# Designing a minibinder against a bacterial DUF433 domain-containing protein

Target, a DUF433 domain-containing protein: MGGEACIRKTRIPVWLLVSYRCQGASDAHILEGHLDLSAADLVNAFSYADAHFDEIETAIREQEEA

Starting minibinder: SLPKRLVRDAAAASKKHDTPMVEDVILDIDAALMYFGKVELKKAKGRHVSKRIKKETKKAFDDVIAKAKKAAKKYPDFKRIRKELKELRALVN

This is the structural model for those sequences.
């Protein structure tokens, strides 16, 4: 998982899911296009982001630059 | 659509071959699709797609394409899946 926080049972970084929400994607849209992603996975990811706001905001900022 | 076709084919392979090797590939496919969807969403909203996001997206596809090649040696299903992954990879620019 490259040292980034990921949703358990997946290889999807938390920052990536949060960035979807920042772009206005609904939870239904996020879940629709994926094999093993669940609503519980999203809840866990967003709970993590709430508890680690600075970490996740920094990751998003770094990915969006250049 | 190509992303939906890949999801369908990957799901079928996962149900057919319940092994750690296949599960490893399936998890990486899901991650690559998430990166791809982020890039497409930004493009659809007229937003800039950073070089870093493009690089990470390409890496995710390249890594899973390599795993799909290995899986195809045991499970022919992954020959088609690998081709589909390469087609999506080519769209990341």
């Amino acid at each position: 998982m490259g040292g980034e926080a990921c949703i358990r049972k997946t290889r999807i970084p938390v920052w990536l899911l949060v960035s979807y929400r920042c772009q206005g994607a609904s939870d239904a849209h996020i879940l629709e296009g994926h094999l093993d992603l669940s609503a519980a996975d999203l809840v866990n990811a967003f709970s993590y982001a709430d508890a680690h706001f600075d970490e996740i905001e920094t990751a998003i900022r770094e990915q969006e630059e250049a | 659509s190509l992303p939906k076709r890949l999801v369908r084919d990957a799901a079928a392979a996962s149900k057919k071959h319940d092994t750690p090797m296949v599960e490893d590939v399936i998890l990486d496919i899901d991650a690559a699709l998430m990166y791809f969807g982020k890039v497409e969403l930004k493009k659809a909203k007229g937003r800039h797609v950073s070089k870093r996001i493009k690089k990470e997206t390409k890496k995710a596809f390249d890594d899973v394409i390599a795993k799909a090649k290995k899986a195809a040696k045991k499970y022919p299903d992954f020959k088609r899946i690998r081709k589909e992954l390469k087609e999506l990879r080519a769209l990341v620019n």

Every structure and change in binding described here is predicted, not measured.

## Trial 1: Leu27 to Ala, Lys42 to Pro

Honestly, the Ala27/Pro42 mutant looks like a step backward in predicted binding. In the starting binder, Leu27 rests against the target's Arg11 and Lys42 forms a salt bridge with its Glu64. The variant cannot be placed reliably, so its contacts are unknown. Alanine offers less surface and proline may distort the binder's second helix, so either could be responsible.

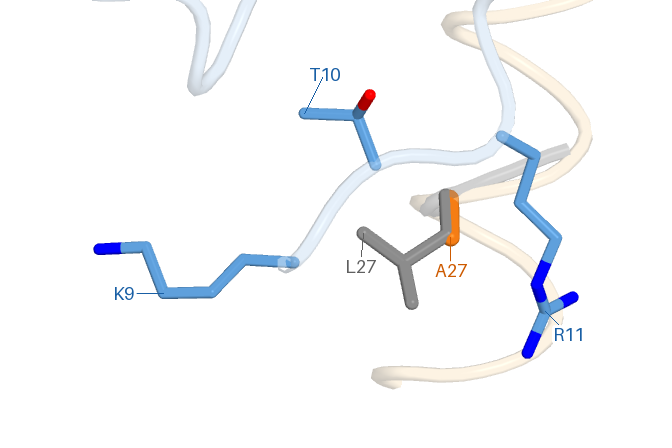
Leu27 to Ala, overlaid on the earlier pose, with the old side chain gray, the new one orange, and target Lys9, Thr10 and Arg11 blue. These views use one predicted model apiece and draw its polar contacts as dashes; the text goes by what most predictions agree on, which may be fewer bonds.

## Trial 2: Tyr35 to Lys, Lys42 to Leu

The prediction for Lys35 with Leu42: probably a neutral change. Tyr35 covers target Pro13, Trp15 and Leu16, whereas lysine only grazes Leu16. Leu42 trades the Glu64 salt bridge for contact with target Gln23. New packing elsewhere, including binder Leu41 against target Tyr20, may offset the losses. The starting design remains the running best.

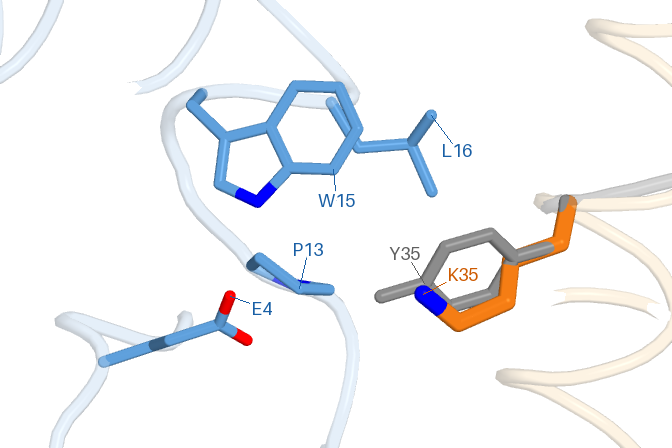
Tyr35 to Lys beside target Pro13, Trp15 and Leu16.

## Trial 3: Asp24 to Ser, Asp30 to Gly, Lys42 to Arg

Computationally, the binder carrying Ser24, Gly30 and Arg42 binds less favorably than the running best. Asp24 pairs with target Arg11, while Asp30 hydrogen-bonds to the backbone of target Leu35 and Asp36. No trustworthy pose emerges for the variant, but serine lacks the charge and glycine the side chain that those interactions use.

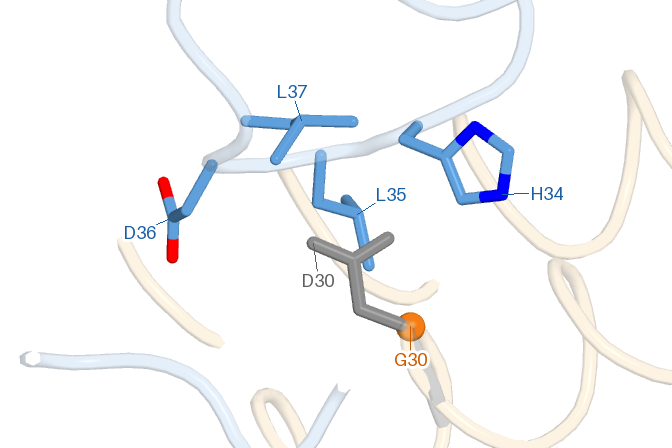
Asp30 to Gly, overlaid on the earlier pose, near target His34, Leu35 and Asp36.

## Trial 4: Asp24 to Glu, Asp30 to His

The Glu24/His30 mutant looks like a setback in the prediction. Again the placement is too uncertain to read contacts from. Glutamate keeps the charge that suits target Arg11 but adds length, and histidine may be too bulky to take over Asp30's bonds to the target backbone.

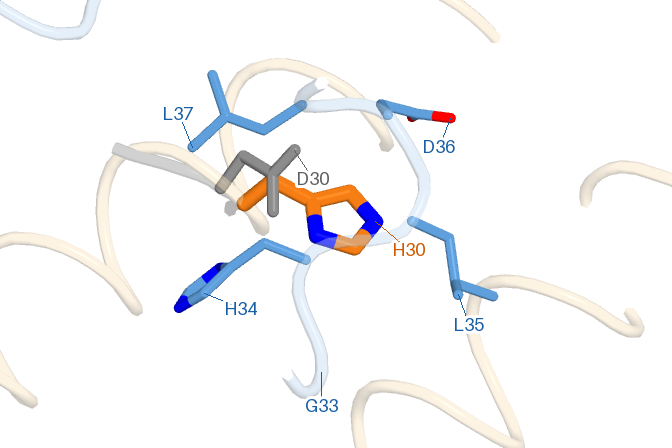
Asp30 to His beside target His34, Leu35 and Asp36.

## Trial 5: Glu23 to Arg, Arg47 to Leu, Glu56 to Asn

The computed verdict on Arg23, Leu47 and Asn56: probably a better binder. Asn56 hydrogen-bonds to target Gln63, which Glu56 hardly reaches. Position 23 has no steady target contact either way, and position 47 only brushes target Gln23 before and after. Binder Lys38 also gains a hydrogen bond to Gln23. The new polar contacts may explain the gain, though no replacement is tested alone. All three carry forward.

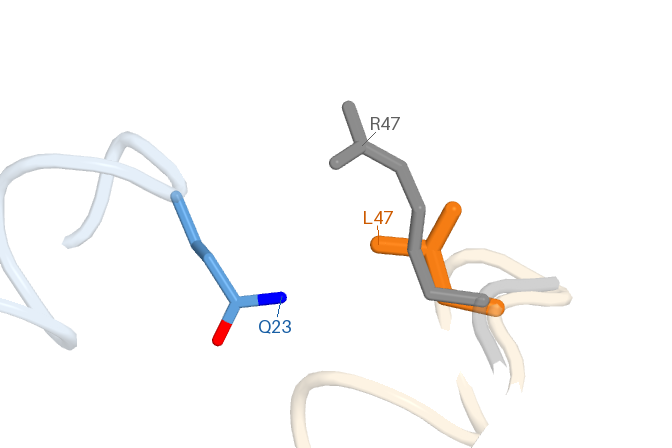
Arg47 to Leu near target Gln23.

## Trial 6: Lys38 to His, Ile53 to Phe

With His38 and Phe53, modelled binding is far more favorable than in the running best. His38 gives up lysine's salt bridge to target Glu64 but sits against Ser19, Tyr20 and Gln23, hydrogen-bonding to Ser19 and the Tyr20 backbone. Position 53 shifts from target Gln63 to the hydrophobic Trp15 and Leu16. A compact polar ring and a greasy one could each suit their part of this target helix. Both are kept.

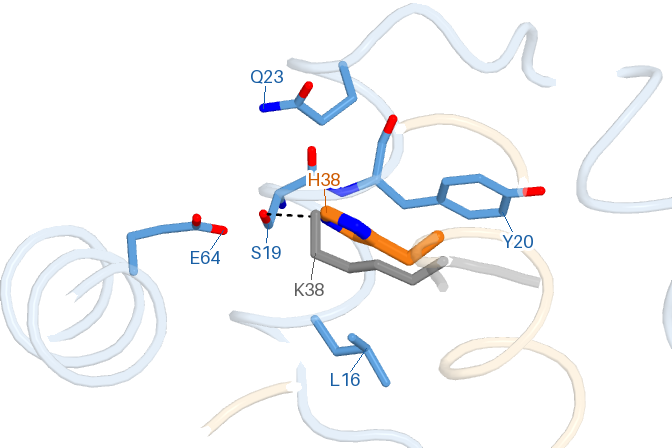
Lys38 to His among target Leu16, Ser19, Tyr20, Gln23 and Glu64.

## Trial 7: Leu27 to Tyr, Phe53 to Trp

Frankly, the Tyr27/Trp53 mutant looks like a step down in predicted binding. Tyr27 reaches beyond target Arg11 to Lys9, Thr10 and Asp36. Trp53 keeps the hydrophobic contacts and adds a hydrogen bond to target Glu64. Meanwhile, binder Lys4 loses its salt bridge to target Glu32, and binder Asp24 its backbone hydrogen bond with Arg11. The larger rings may nudge the binder out of position.

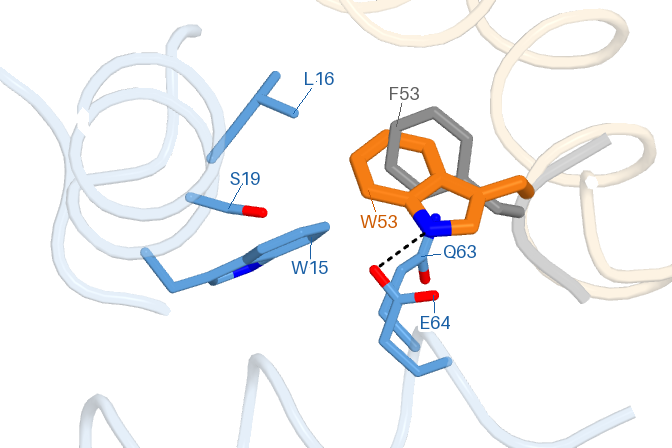
Phe53 to Trp beside target Trp15, Leu16, Gln63 and Glu64.

## Trial 8: Ala31 to Val, Phe53 to Leu

The prediction for Val31 with Leu53: probably a better binder. Valine keeps alanine's contact with target Arg11 and also reaches Ile12, plausibly filling a small hydrophobic gap. Leu53 only skims target Trp15 and Gln63, so phenylalanine's packing appears dispensable. Elsewhere, binder Ile29 and Met34 regain contact with target Leu35 and Ile30, respectively. This becomes the running best.

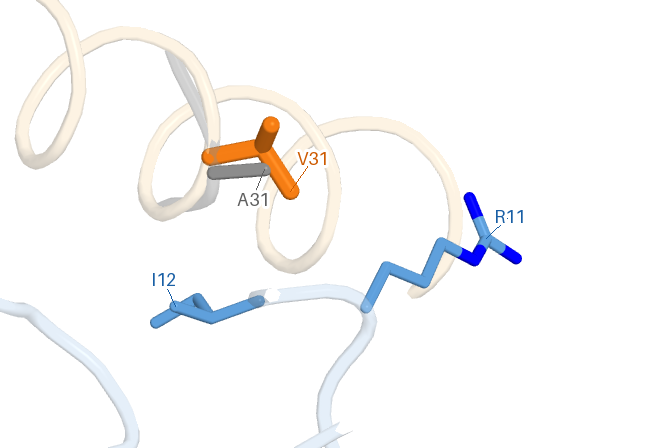
Ala31 to Val beside target Arg11 and Ile12.

## Trial 9: Ala11 to Arg, Asp30 to Thr, Lys42 to Met

Computationally, the binder carrying Arg11, Thr30 and Met42 binds far less favorably than the running best. The new arginine lies against target Leu35, but Thr30 touches target Ile12 in place of aspartate's backbone hydrogen bonds, and Met42 cannot form the Glu64 salt bridge. Since trial 2 loses that bridge without a net penalty, position 30 is the stronger suspect.

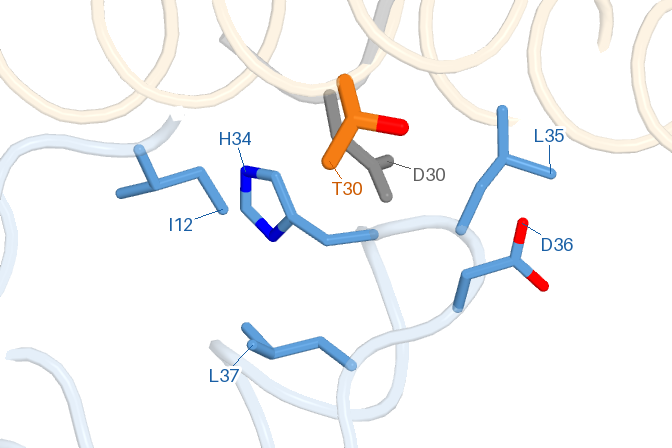
Asp30 to Thr near target Ile12, His34, Leu35 and Asp36.

## Trial 10: Val7 to Leu, Leu53 to Ile

Honestly, the Leu7/Ile53 mutant looks like an improvement in predicted binding. On the binder's first helix, Val7 contacts only target Leu35, while the longer leucine spans Gly33, His34 and Leu35. Position 53 returns to its original isoleucine and settles against target Gln63. Closer packing at either site could account for the gain, and both replacements carry forward.

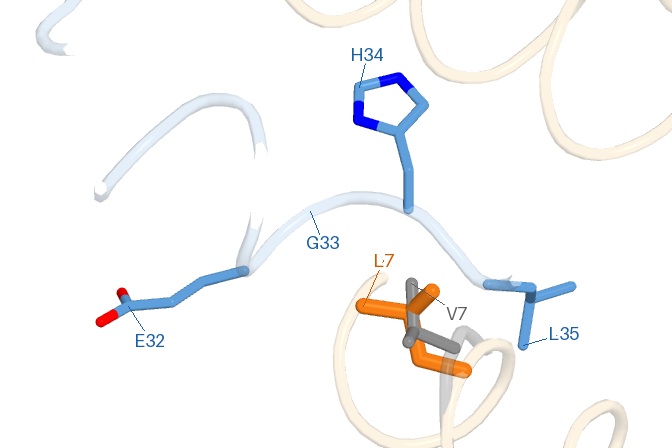
Val7 to Leu beside target Gly33, His34 and Leu35.

## Trial 11: Arg23 to Lys, His38 to Phe, Arg52 to Lys

The computed verdict on Lys23, Phe38 and Lys52: probably a worse binder. Arg23 by now forms a salt bridge with target Asp36, which lysine preserves. Phe38 occupies histidine's site but has no side-chain group to hydrogen-bond with target Ser19 or Gln23. Lys52 loses arginine's bond to the target's Glu62 backbone and its contact with Ala66. The missing polar interactions are a plausible cause.

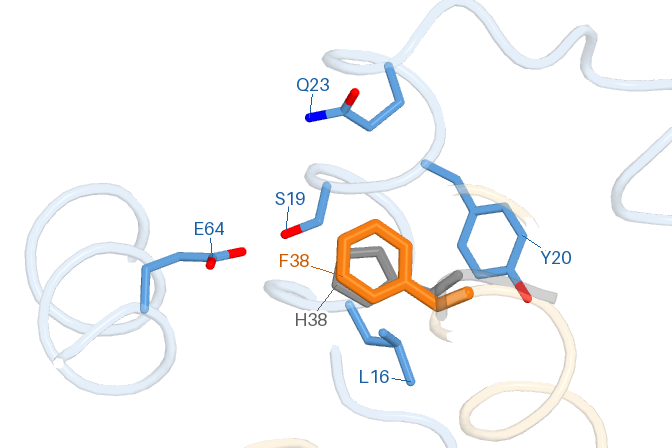
His38 to Phe among target Leu16, Ser19, Tyr20 and Gln23.

## Trial 12: Met34 to Ile, Tyr35 to Phe, His38 to Met

With Ile34, Phe35 and Met38, modelled binding falls far below the running best. Met34 nestles among target Ile12, Leu16, Leu17, Tyr20, Ile30 and His34, and the shorter, branched isoleucine misses Ile30. Met38 loses the hydrogen bonds to target Ser19 and Gln23. Phe35 retains tyrosine's contacts, which points toward the other two replacements.

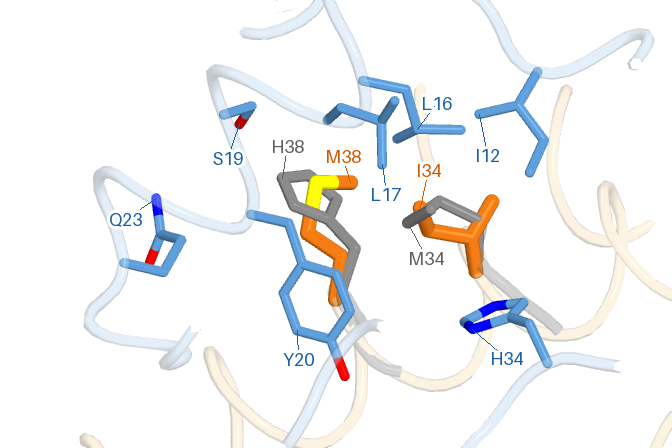
Met34 to Ile and His38 to Met, with target Ile12, Leu16, Ser19, Tyr20, Gln23 and His34.

## Trial 13: Lys42 to Arg, Lys45 to Tyr

The Arg42/Tyr45 mutant looks like a big step backward in the prediction. Arg42 keeps the salt bridge to target Glu64 but leaves Gln23, while Tyr45 keeps lysine's bond to the Gln23 backbone. Nearby, binder His38 loses target Ser19, and binder Met34 loses target Ile30. The added bulk may disturb those neighbors, though the contacts do not fully explain so large a drop.

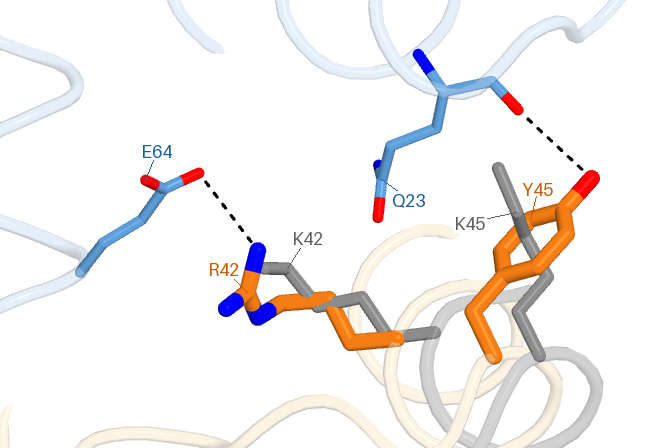
Lys42 to Arg and Lys45 to Tyr beside target Gln23 and Glu64.

## Trial 14: Arg23 to Trp, Lys42 to Met, Ser50 to Tyr

The prediction for Trp23, Met42 and Tyr50: probably a much worse binder. All three still touch the target, but they give up, respectively, the salt bridges to Asp36 and Glu64 and the hydrogen bond to the Gln63 backbone. Binder Lys51 also loses its backbone pairing with target Ala66. Packing alone seems a poor substitute along these polar edges.

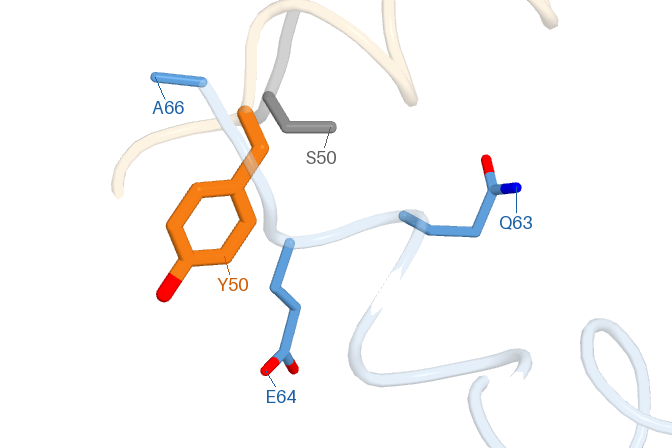
Ser50 to Tyr near target Gln63, Glu64 and Ala66.

## Trial 15: Leu7 to Ile, Leu41 to Phe

Computationally, the binder carrying Ile7 and Phe41 binds less favorably than the running best. Ile7 touches the same target residues as leucine. Phe41 keeps target Tyr20, Gln23 and Ala25 and adds Gly24 and His29. The contacts do not explain the decline.

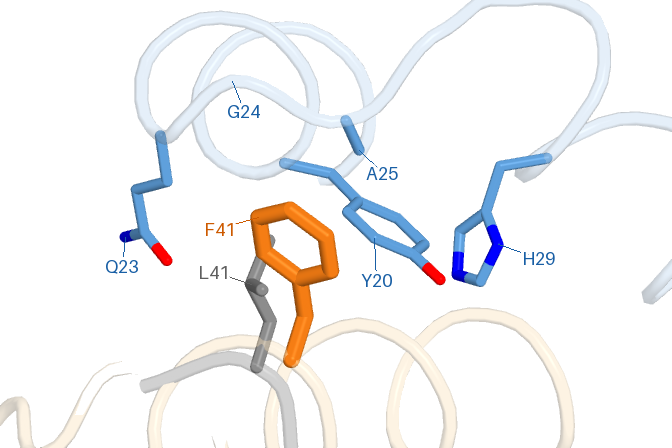
Leu41 to Phe among target Tyr20, Gln23, Gly24, Ala25 and His29.

## Trial 16: Met34 to Leu, Arg52 to Tyr

Frankly, the Leu34/Tyr52 mutant looks like a major setback in predicted binding. Leucine, like isoleucine, falls short of target Ile30, and the backbone hydrogen bond with target His34 disappears too. Methionine's long, flexible chain may fit this pocket better than a branched one. However, Tyr52 also loses the bond to the target's Glu62 backbone, so the cost may be shared.

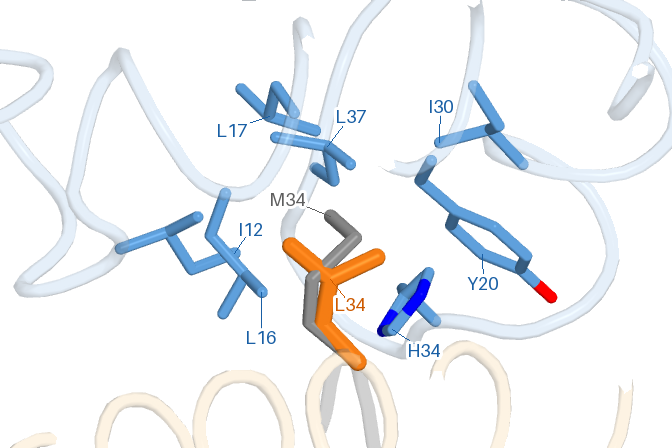
Met34 to Leu among target Ile12, Leu16, Leu17, Tyr20, Ile30 and His34.

## Trial 17: Asp30 to Thr, Met34 to Ala

The computed verdict on Thr30 with Ala34: probably a far worse binder. Threonine again forfeits the bonds to the backbone of target Leu35 and Asp36. Alanine packs against only target Ile12 and His34, presumably leaving much of methionine's pocket empty. Neighboring polar and hydrophobic anchors appear to weaken together.

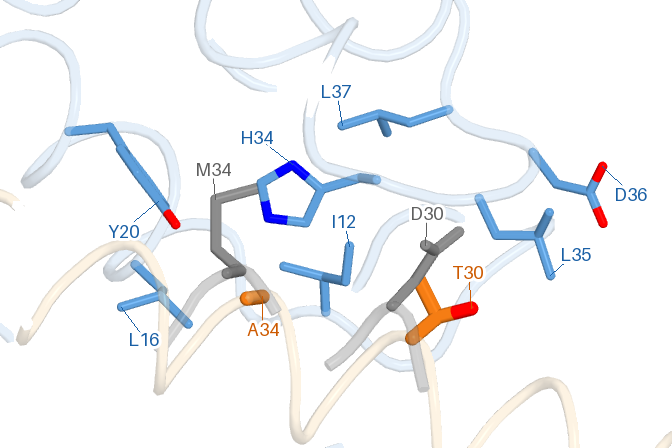
Met34 to Ala and Asp30 to Thr, with target Ile12, Tyr20, His34, Leu35 and Asp36.

## Trial 18: Leu7 to Glu, Leu27 to Met, Ile53 to Thr

With Glu7, Met27 and Thr53, modelled binding is far less favorable than in the running best. Glu7 keeps target Gly33 but loses His34 and Leu35, and its charge probably suits this patch poorly. Met27 still rests on target Arg11, while Thr53 swaps packing against target Gln63 for a bond to its backbone. Binder Arg23 also loses its salt bridge to target Asp36.

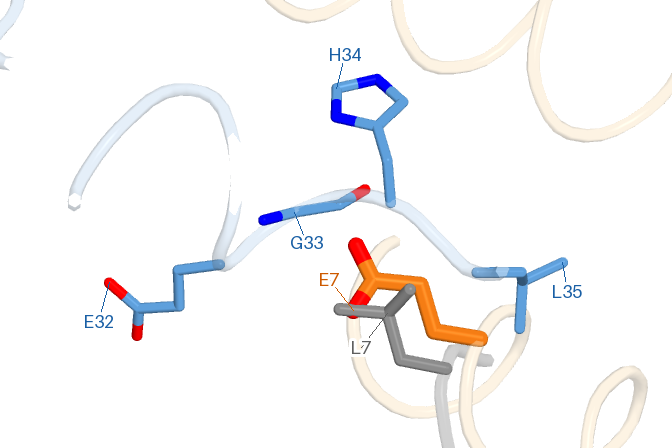
Leu7 to Glu near target Glu32, Gly33, His34 and Leu35.

## The final design and what this target wants

The overall best comes from trial 10 and is predicted to bind far better than the start. It carries Val7 to Leu, Glu23 to Arg, Ala31 to Val, Lys38 to His, Arg47 to Leu and Glu56 to Asn.

Final sequence: SLPKRLLRDAAAASKKHDTPMVRDVILDIDVALMYFGHVELKKAKGLHVSKRIKKNTKKAFDDVIAKAKKAAKKYPDFKRIRKELKELRALVN

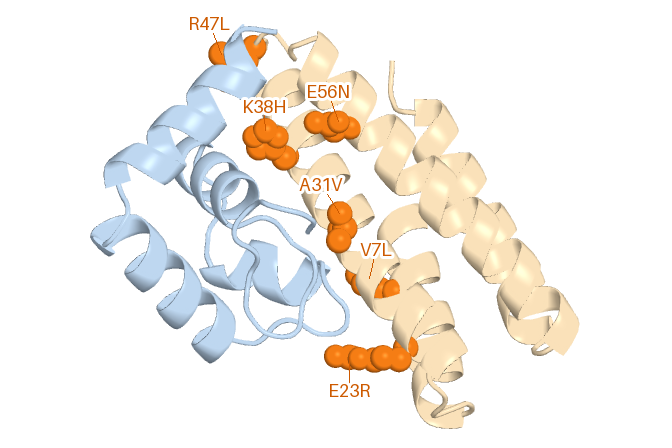
The final complex, with the target pale blue, the binder pale orange, and side chains that differ from the start as orange spheres.

Replacements always come in groups here, so single-position preferences are inferences. The predictions favor an interface built on the binder's second helix, with Met34 reaching into the hydrophobic pocket, Asp30 bonding to the backbone of target Leu35 and Asp36, and His38 offering a polar ring to target Ser19 and Gln23. Modest aliphatic side chains at binder positions 7, 27, 31 and 41 complete the packing.

Around that core, the favored designs keep complementary polar groups: binder Asp24 and Asp28 for target Arg11, binder Arg23 for target Asp36, and binder Ser50, Arg52 and Asn56 for target Glu62 and Gln63. Binder position 53 is more forgiving, with Phe, Leu and Ile each appearing in an improved design, and Tyr35 and Lys42 can be replaced together without a clear cost.

The predictions argue against replacing Asp30, shortening or branching Met34, removing the hydrogen-bonding groups at position 38, or putting an acid at position 7. They also discourage adding large aromatics around the rim just to touch more of the target.